# Side-chain replacements in a minibinder against an IrrE N-terminal-like domain-containing protein

Target, an IrrE N-terminal-like domain-containing protein: MNIEYKVKDLIKKYNTSNIKELVDHLDISIECQDFKAKTLDSRLMIVDSKGYIFVRSDLDCAYENFLIAHELGHYVLHYDENISFNFLRRVYKTRLEREANEFAIRLLMYEELHNIKELENIEFIVKEKGIPLKVWYSLNEKISEV

Starting binder: QIARKIDQFGKNAKKEAKILLKLKDDDDDDDDDDDDAEDDLELLRIYYKNFMYILEKELKEEEEEQQ

A model of the two together, with the target as the first chain:
């Protein structure tokens, strides 16, 4: 699966890289809920072809954007594979989670990744976009390939 | 339509429980400051809360369309 092309095609189709605009175009509901969890920060559920993204309400805004982009990745990439997808902070090396994380990084950093080799302080940009550093380090070699 | 959605929910809840048990076995991060794994029962309670929200929202939308 070429996740870079999936991200580019999505942005081209809706003429935007803005997460909230893409979610609206796909008719996905975003619901912030005060559910008390230790490591579960978001969940995508697909019911009768409609996507619902649930995000824990006490999170940093940048990290919330990352979680929305991550779950959008599951909706776009993994639509037929499961009825729900869970972001558990401890689980990021499985195929499904790696693919959704790559999708989120490529979407959130879409403009910055055009010139990744010229970027100074890439870790600051990663943090500013809400991407967990351990997630970034698990994928940065793949994402930096031409 | 409600009875079909409730039946599908029961099947999906069983699948969700299996997914959660597998994720517990696949925990990738041994060095994180988050030293507590999620309680399976609490994860399932959150799943039911999310499903009930969806069901209530869809029922409200159906009522509004019939008005």
């Amino acid at each position: 699966m070429n996740i870079e092309y999936k991200v580019k095609d999505l942005i081209k189709k809706y003429n935007t890289s803005n997460i909230k605009e893409l979610v609206d175009h796909l008719d996905i509901s975003i619901e912030c809920q005060d559910f008390k969890a230790k490591t579960l920060d978001s969940r995508l559920m697909i019911v009768d072809s409609k996507g619902y993204i649930f995000v824990r309400s006490d999170l940093d805004c940048a990290y919330e954007n990352f979680l929305i982009a991550h779950e959008l990745g599951h909706y776009v990439l993994h639509y037929d594979e499961n009825i729900s997808f869970n972001f558990l902070r401890r689980v990021y090396k499985t195929r499904l989670e790696r693919e959704a994380n790559e999708f989120a990084i490529r979407l959130l950093m879409y403009e910055e990744l055009h010139n990744i080799k010229e970027l100074e302080n890439i870790e600051f940009i990663v943090k500013e976009k809400g991407i967990p550093l351990k997630v970034w380090y698990s994928l940065n070699e793949k994402i930096s390939e031409v | 339509q409600i009875a079909r959605k409730i039946d599908q929910f029961g099947k999906n809840a069983k699948k969700e429980a299996k997914i959660l048990l597998k994720l517990k076995d696949d925990d990738d991060d041994d060095d994180d400051d988050d030293d507590d794994a999620e309680d399976d029962l609490e994860l399932l309670r959150i799943y039911y809360k999310n499903f009930m929200y969806i069901l209530e929202k869809e029922l409200k939308e159906e009522e509004e369309e019939q008005q």

Every structure and every effect on binding here is a computed prediction, not a measurement.

## N12R/E16H

The starting binder is the first template, the design to beat. Its N12 rests on target I83, while E16 pairs with target R43 and hydrogen-bonds to S84 and N86. If N12R/E16H were made in helix 1, would predicted binding suffer?

Yes, it would. No reliable pose emerges, and either replacement could be responsible.

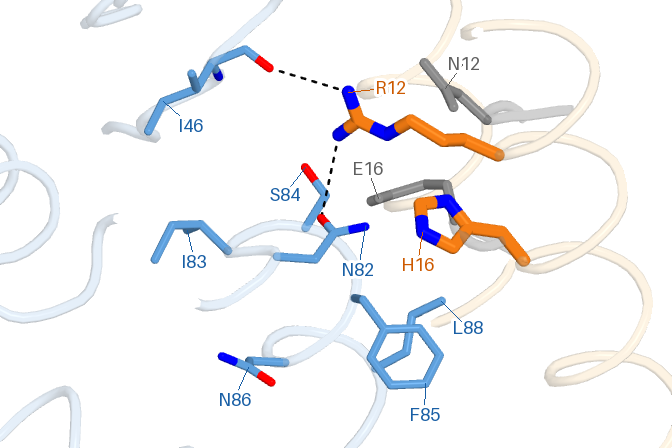
N12R/E16H near target I83, S84 and N86, with old side chains gray, new ones orange and target residues blue. Dashes in these pictures mark polar contacts in a single prediction; only those that persist from model to model count as bonds in the text.

## Q8R

Binder Q8, in helix 1, has no lasting target contact. Is the Q8R variant predicted to bind more tightly than the template?

No, about as tightly, so it is not kept. R8 forms a salt bridge with target D48 and touches N82, but water may compete for these polar groups.

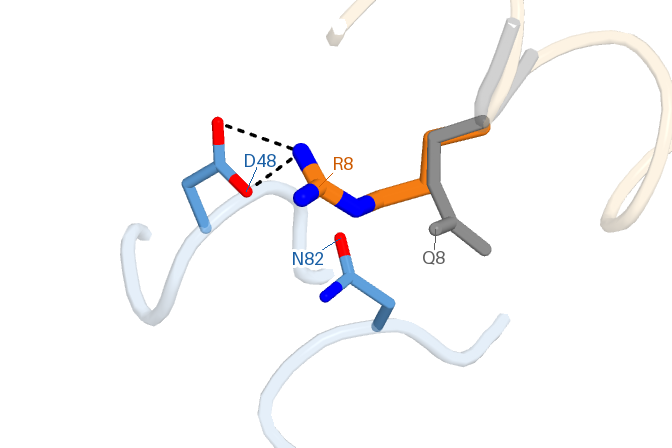
Q8R beside target D48 and N82.

## D39N

Binder D39, in helix 2, lacks a steady partner. Might D39N make this a weaker binder?

Yes, weaker in the prediction, with no dependable pose. The contacts do not explain this, though the lost charge may matter.

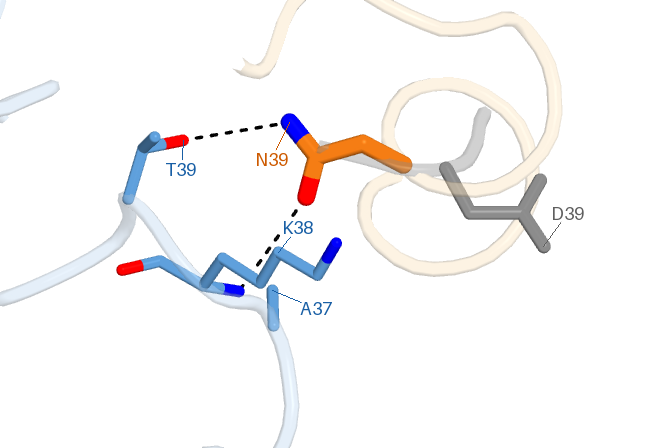
D39N near target A37, K38 and T39.

## L20Q

Binder L20, in helix 1, only grazes target N86. True or false: is L20Q expected to bind less tightly than the template?

True, and its placement becomes uncertain. Perhaps a polar amide suits this spot less than leucine's hydrophobic surface.

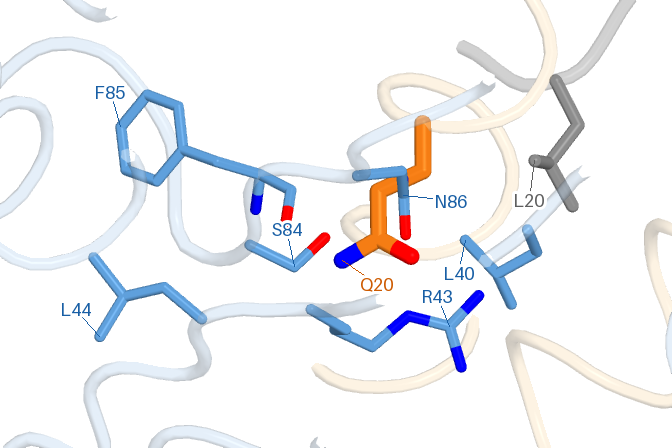
L20Q overlaid on the template's pose, near target L40 and N86.

## N12R/Y47T

Binder N12 touches target I83, and Y47 in helix 2 lies against target R43 and M45. If N12R/Y47T were made, would predicted binding suffer?

No, it would actually improve, and this becomes the template. R12 hydrogen-bonds to the target backbone at E81 and I83, and T47 to target R43. The pose shifts, bringing binder F9 onto target V47 and breaking E16's salt bridge. Arginine's reach and threonine's smaller size may both help.

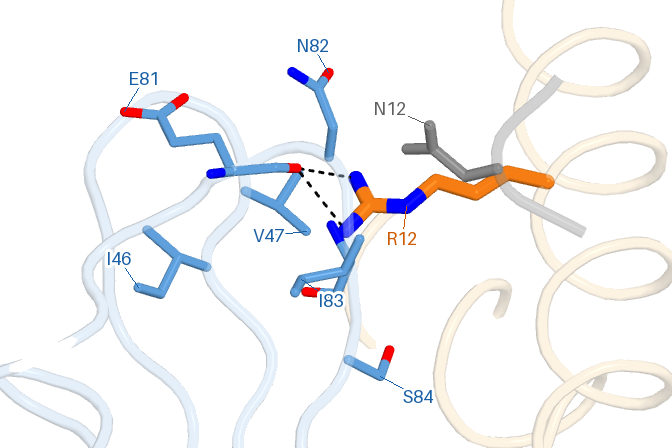
N12R beside target E81, N82 and I83.

## E16H/I46T

Binder E16 now touches target I83 and hydrogen-bonds to the S84 backbone, while I46 in helix 2 meets target F35. Is E16H/I46T predicted to bind more tightly than the template?

No, less tightly, and without a trustworthy pose. Histidine may disrupt the hydrogen bond, or threonine may cover the aromatic ring poorly.

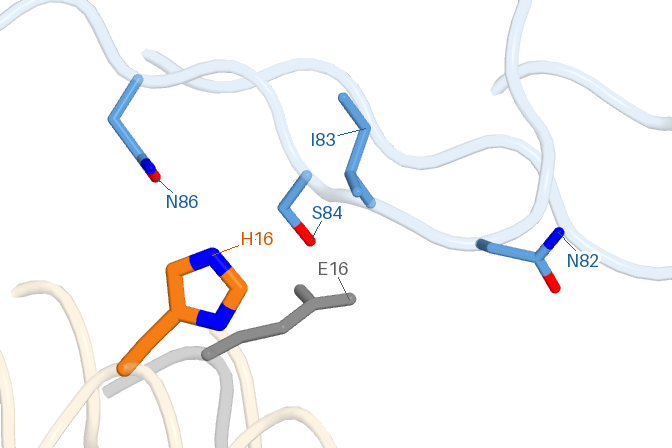
E16H overlaid on the template's pose, near target I83 and S84.

## Q8R/Y53F

Binder Q8 still lacks a partner, while Y53 in helix 2 hydrogen-bonds to target E31 and leans on F54. Might Q8R/Y53F make a weaker binder?

Not weaker; it is predicted to be stronger, and becomes the template. R8 takes over binder K5's salt bridge to target D48, and F53 lies against target E31, Y52 and F54. Q8R alone was neutral on an earlier template, hinting that the nonpolar ring helps, though Y53F is not isolated.

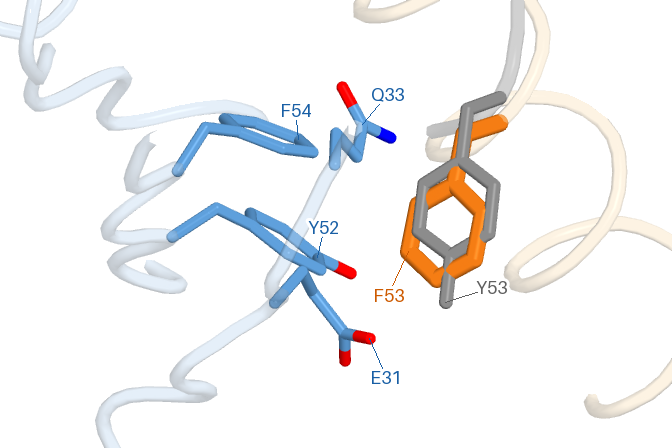
Y53F among target E31, Y52 and F54.

## L43E/N50M

In helix 2, binder L43 touches target A37 and L40, while N50 hydrogen-bonds to target Q33 and R43 and rests on M45 and F54. True or false: is L43E/N50M expected to bind less tightly?

True, far less tightly. In a shifted pose, E43 pairs with target R43 and M50 reaches target F35. These gains apparently cannot replace leucine's packing and asparagine's hydrogen bonds.

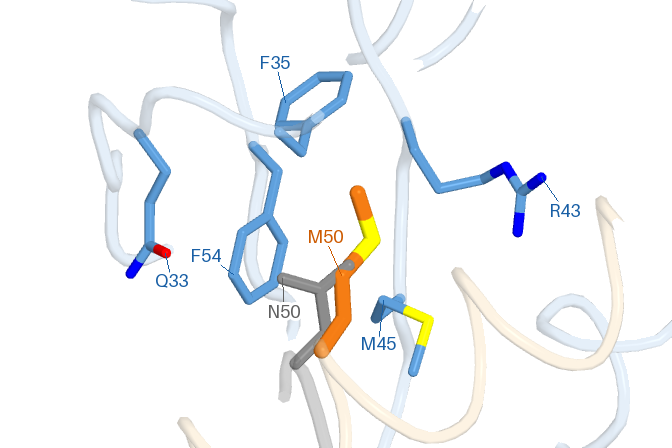
N50M among target Q33, F35 and R43.

## K5I/E16H

In helix 1, binder K5 now has no regular partner, while E16 hydrogen-bonds to target S84. If K5I/E16H were made, would predicted binding suffer?

Yes, severely, leaving no reliable pose. E16H recurs in losing variants and is the likelier cause, but has not been tried alone.

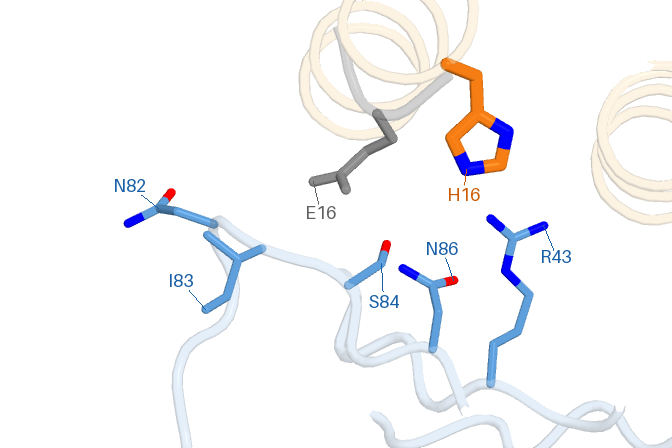
E16H overlaid on the template's pose, near target R43, I83 and S84.

## K49R/N50M

Binder K49, in helix 2, makes no consistent contact, while N50 bridges target Q33 and R43. Is K49R/N50M predicted to bind more tightly than the template?

No, much less tightly. R49 merely brushes target D34. M50 adds packing against target F35 but loses both hydrogen bonds, probably the main cost.

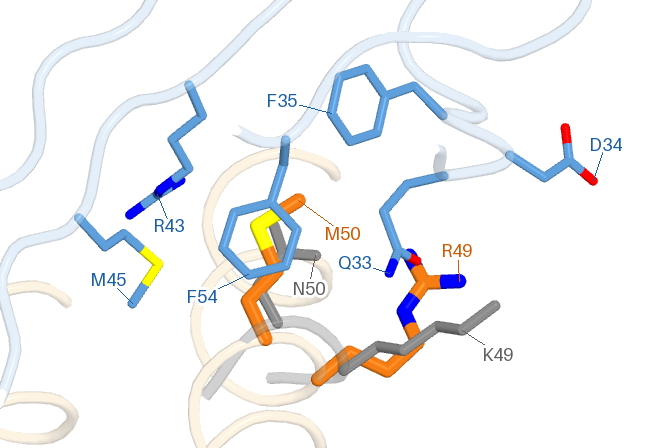
K49R/N50M near target Q33, D34 and R43.

## R12G/N50H

Binder R12 hydrogen-bonds to the target backbone at I46, E81 and I83, and N50 to target Q33 and R43. Might R12G/N50H make a weaker binder?

Yes, a far weaker one in the prediction, with no settled placement. Glycine has no side chain to make those bonds and may loosen the helix, while histidine may not match asparagine's geometry.

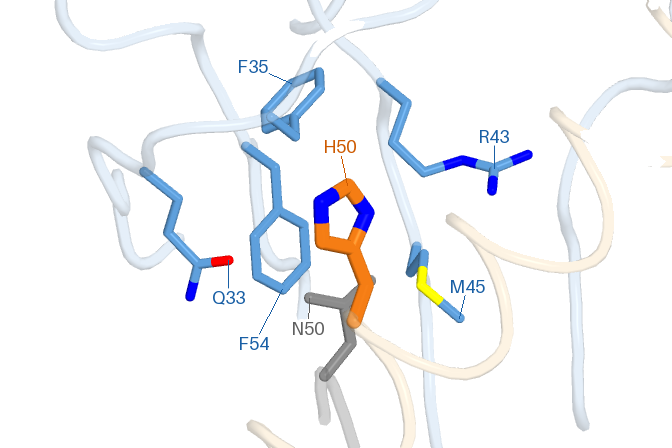
N50H among target Q33, R43 and M45.

## E16H/N50M

Binder E16 contacts target I83 and S84, and N50 bonds to target Q33 and R43. True or false: is E16H/N50M expected to bind less tightly?

True, by a wide margin. The pose moves, with H16 against target F85 and M50 against target F35. Both positions exchange hydrogen bonds for packing, seemingly a poor trade.

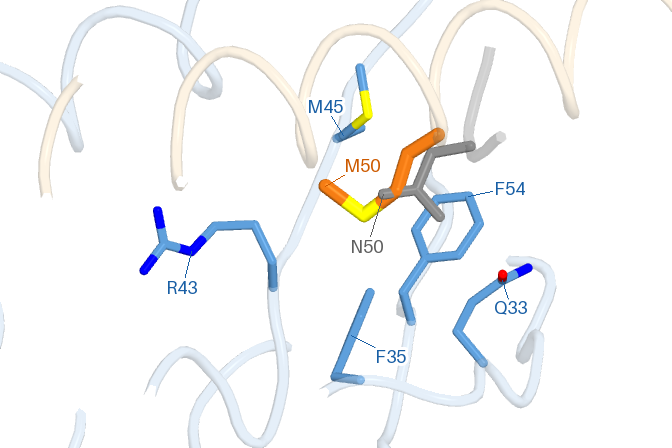
N50M near target F35, M45 and F54.

## D39E

Binder D39 now meets the target loop at A37 and K38, hydrogen-bonding to the K38 backbone and T39 side chain. If D39E were made, would predicted binding suffer?

No, it would improve, giving a new template. E39 keeps those contacts and adds a bond to the target T39 backbone. The extra methylene probably brings the carboxylate within better reach of the loop's NH groups.

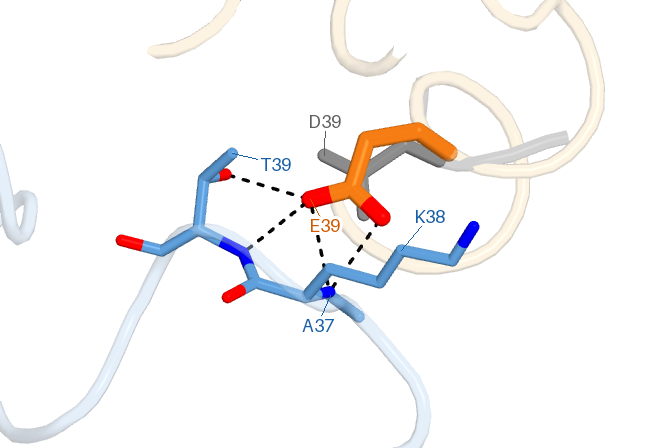
D39E beside target A37, K38 and T39.

## E16H/I46T

In the template carrying E39, binder E16 still bonds to target S84 and I46 touches target F35. Is E16H/I46T predicted to bind more tightly here?

No, far less tightly, again with no dependable pose. The added loop contact apparently cannot offset disturbing these sites.

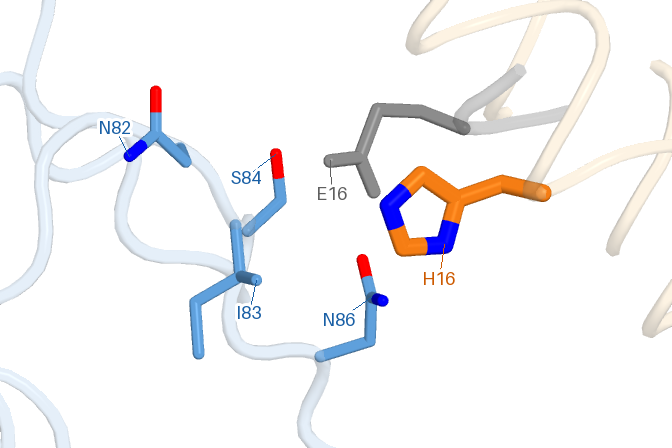
E16H overlaid on the template's pose, near target S84 and N86.

## E16D/D30N

Binder E16 touches target I83 and bonds to both the backbone and side chain of S84, while D30 in the binder's loop skims target R90. Might E16D/D30N make a weaker binder?

No, it is predicted to be stronger, and becomes the template. D16 keeps only the bond to the S84 side chain, N30 has no steady partner, and binder R12 gains packing on target I83. The shorter acid may leave R12 more room, or N30 may ease repulsion within the acidic loop.

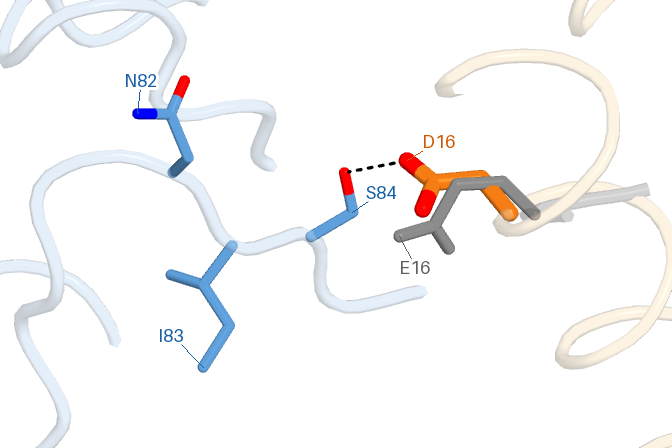
E16D near target N82, I83 and S84.

## N50M

Binder N50 still links target Q33 and R43. True or false: is N50M alone expected to bind less tightly than the template?

True, far less tightly. M50 gains target F35 but loses both hydrogen bonds, and the shifted pose separates binder F9 from target V47 and R12 from target I83. This replacement suffices for a large loss, suggesting that the amide holds the binder in register.

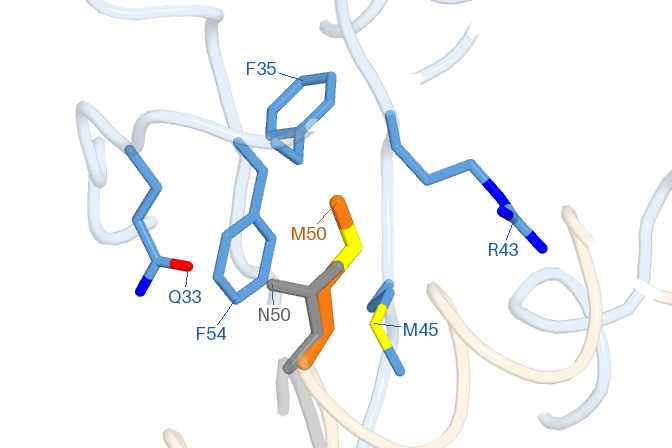
N50M among target Q33, F35, R43 and F54.

## The best design and what the target wants

The best design carries Q8R/N12R/E16D/D30N/D39E/Y47T/Y53F and is predicted to bind far better than the start, with a confidently modelled interface.

Its sequence: QIARKIDRFGKRAKKDAKILLKLKDDDDDNDDDDDDAEEDLELLRITYKNFMFILEKELKEEEEEQQ

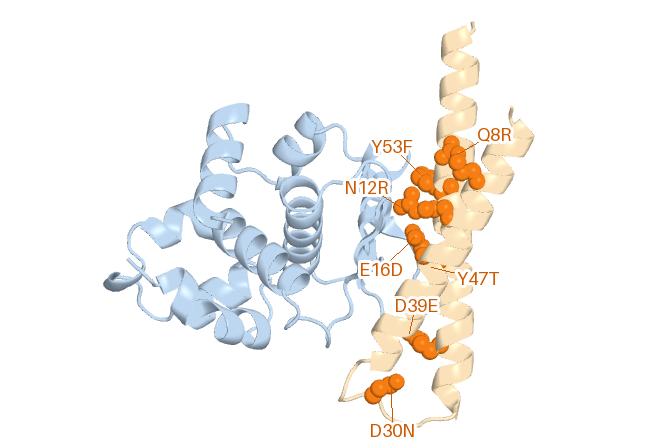
The final complex, with the target pale blue, the binder pale orange and side chains that differ from the start as orange spheres.

The predictions favor well-placed polar groups around a hydrophobic patch. Single replacements give the clearest evidence, supporting asparagine at binder position 50 for target Q33 and R43, and glutamate at 39 for the target's A37–T39 loop. Nearby, nonpolar binder I46, F51, F53 and I54 cover target F35, M45, V47, Y52 and F54, while the small, polar T47 bonds to target R43.

On helix 1, the evidence comes mostly from paired replacements. It favors arginine at 12 to reach the target backbone and an acid at 16 for target S84. Binder R8 pairs with target D48 but brings no predicted gain alone.

The predictions disfavor methionine at binder position 50 and, on the starting design, asparagine at 39 and glutamine at 20. Every variant with histidine at 16 also loses. Extra packing appears to be a poor substitute for the hydrogen bonds at position 50.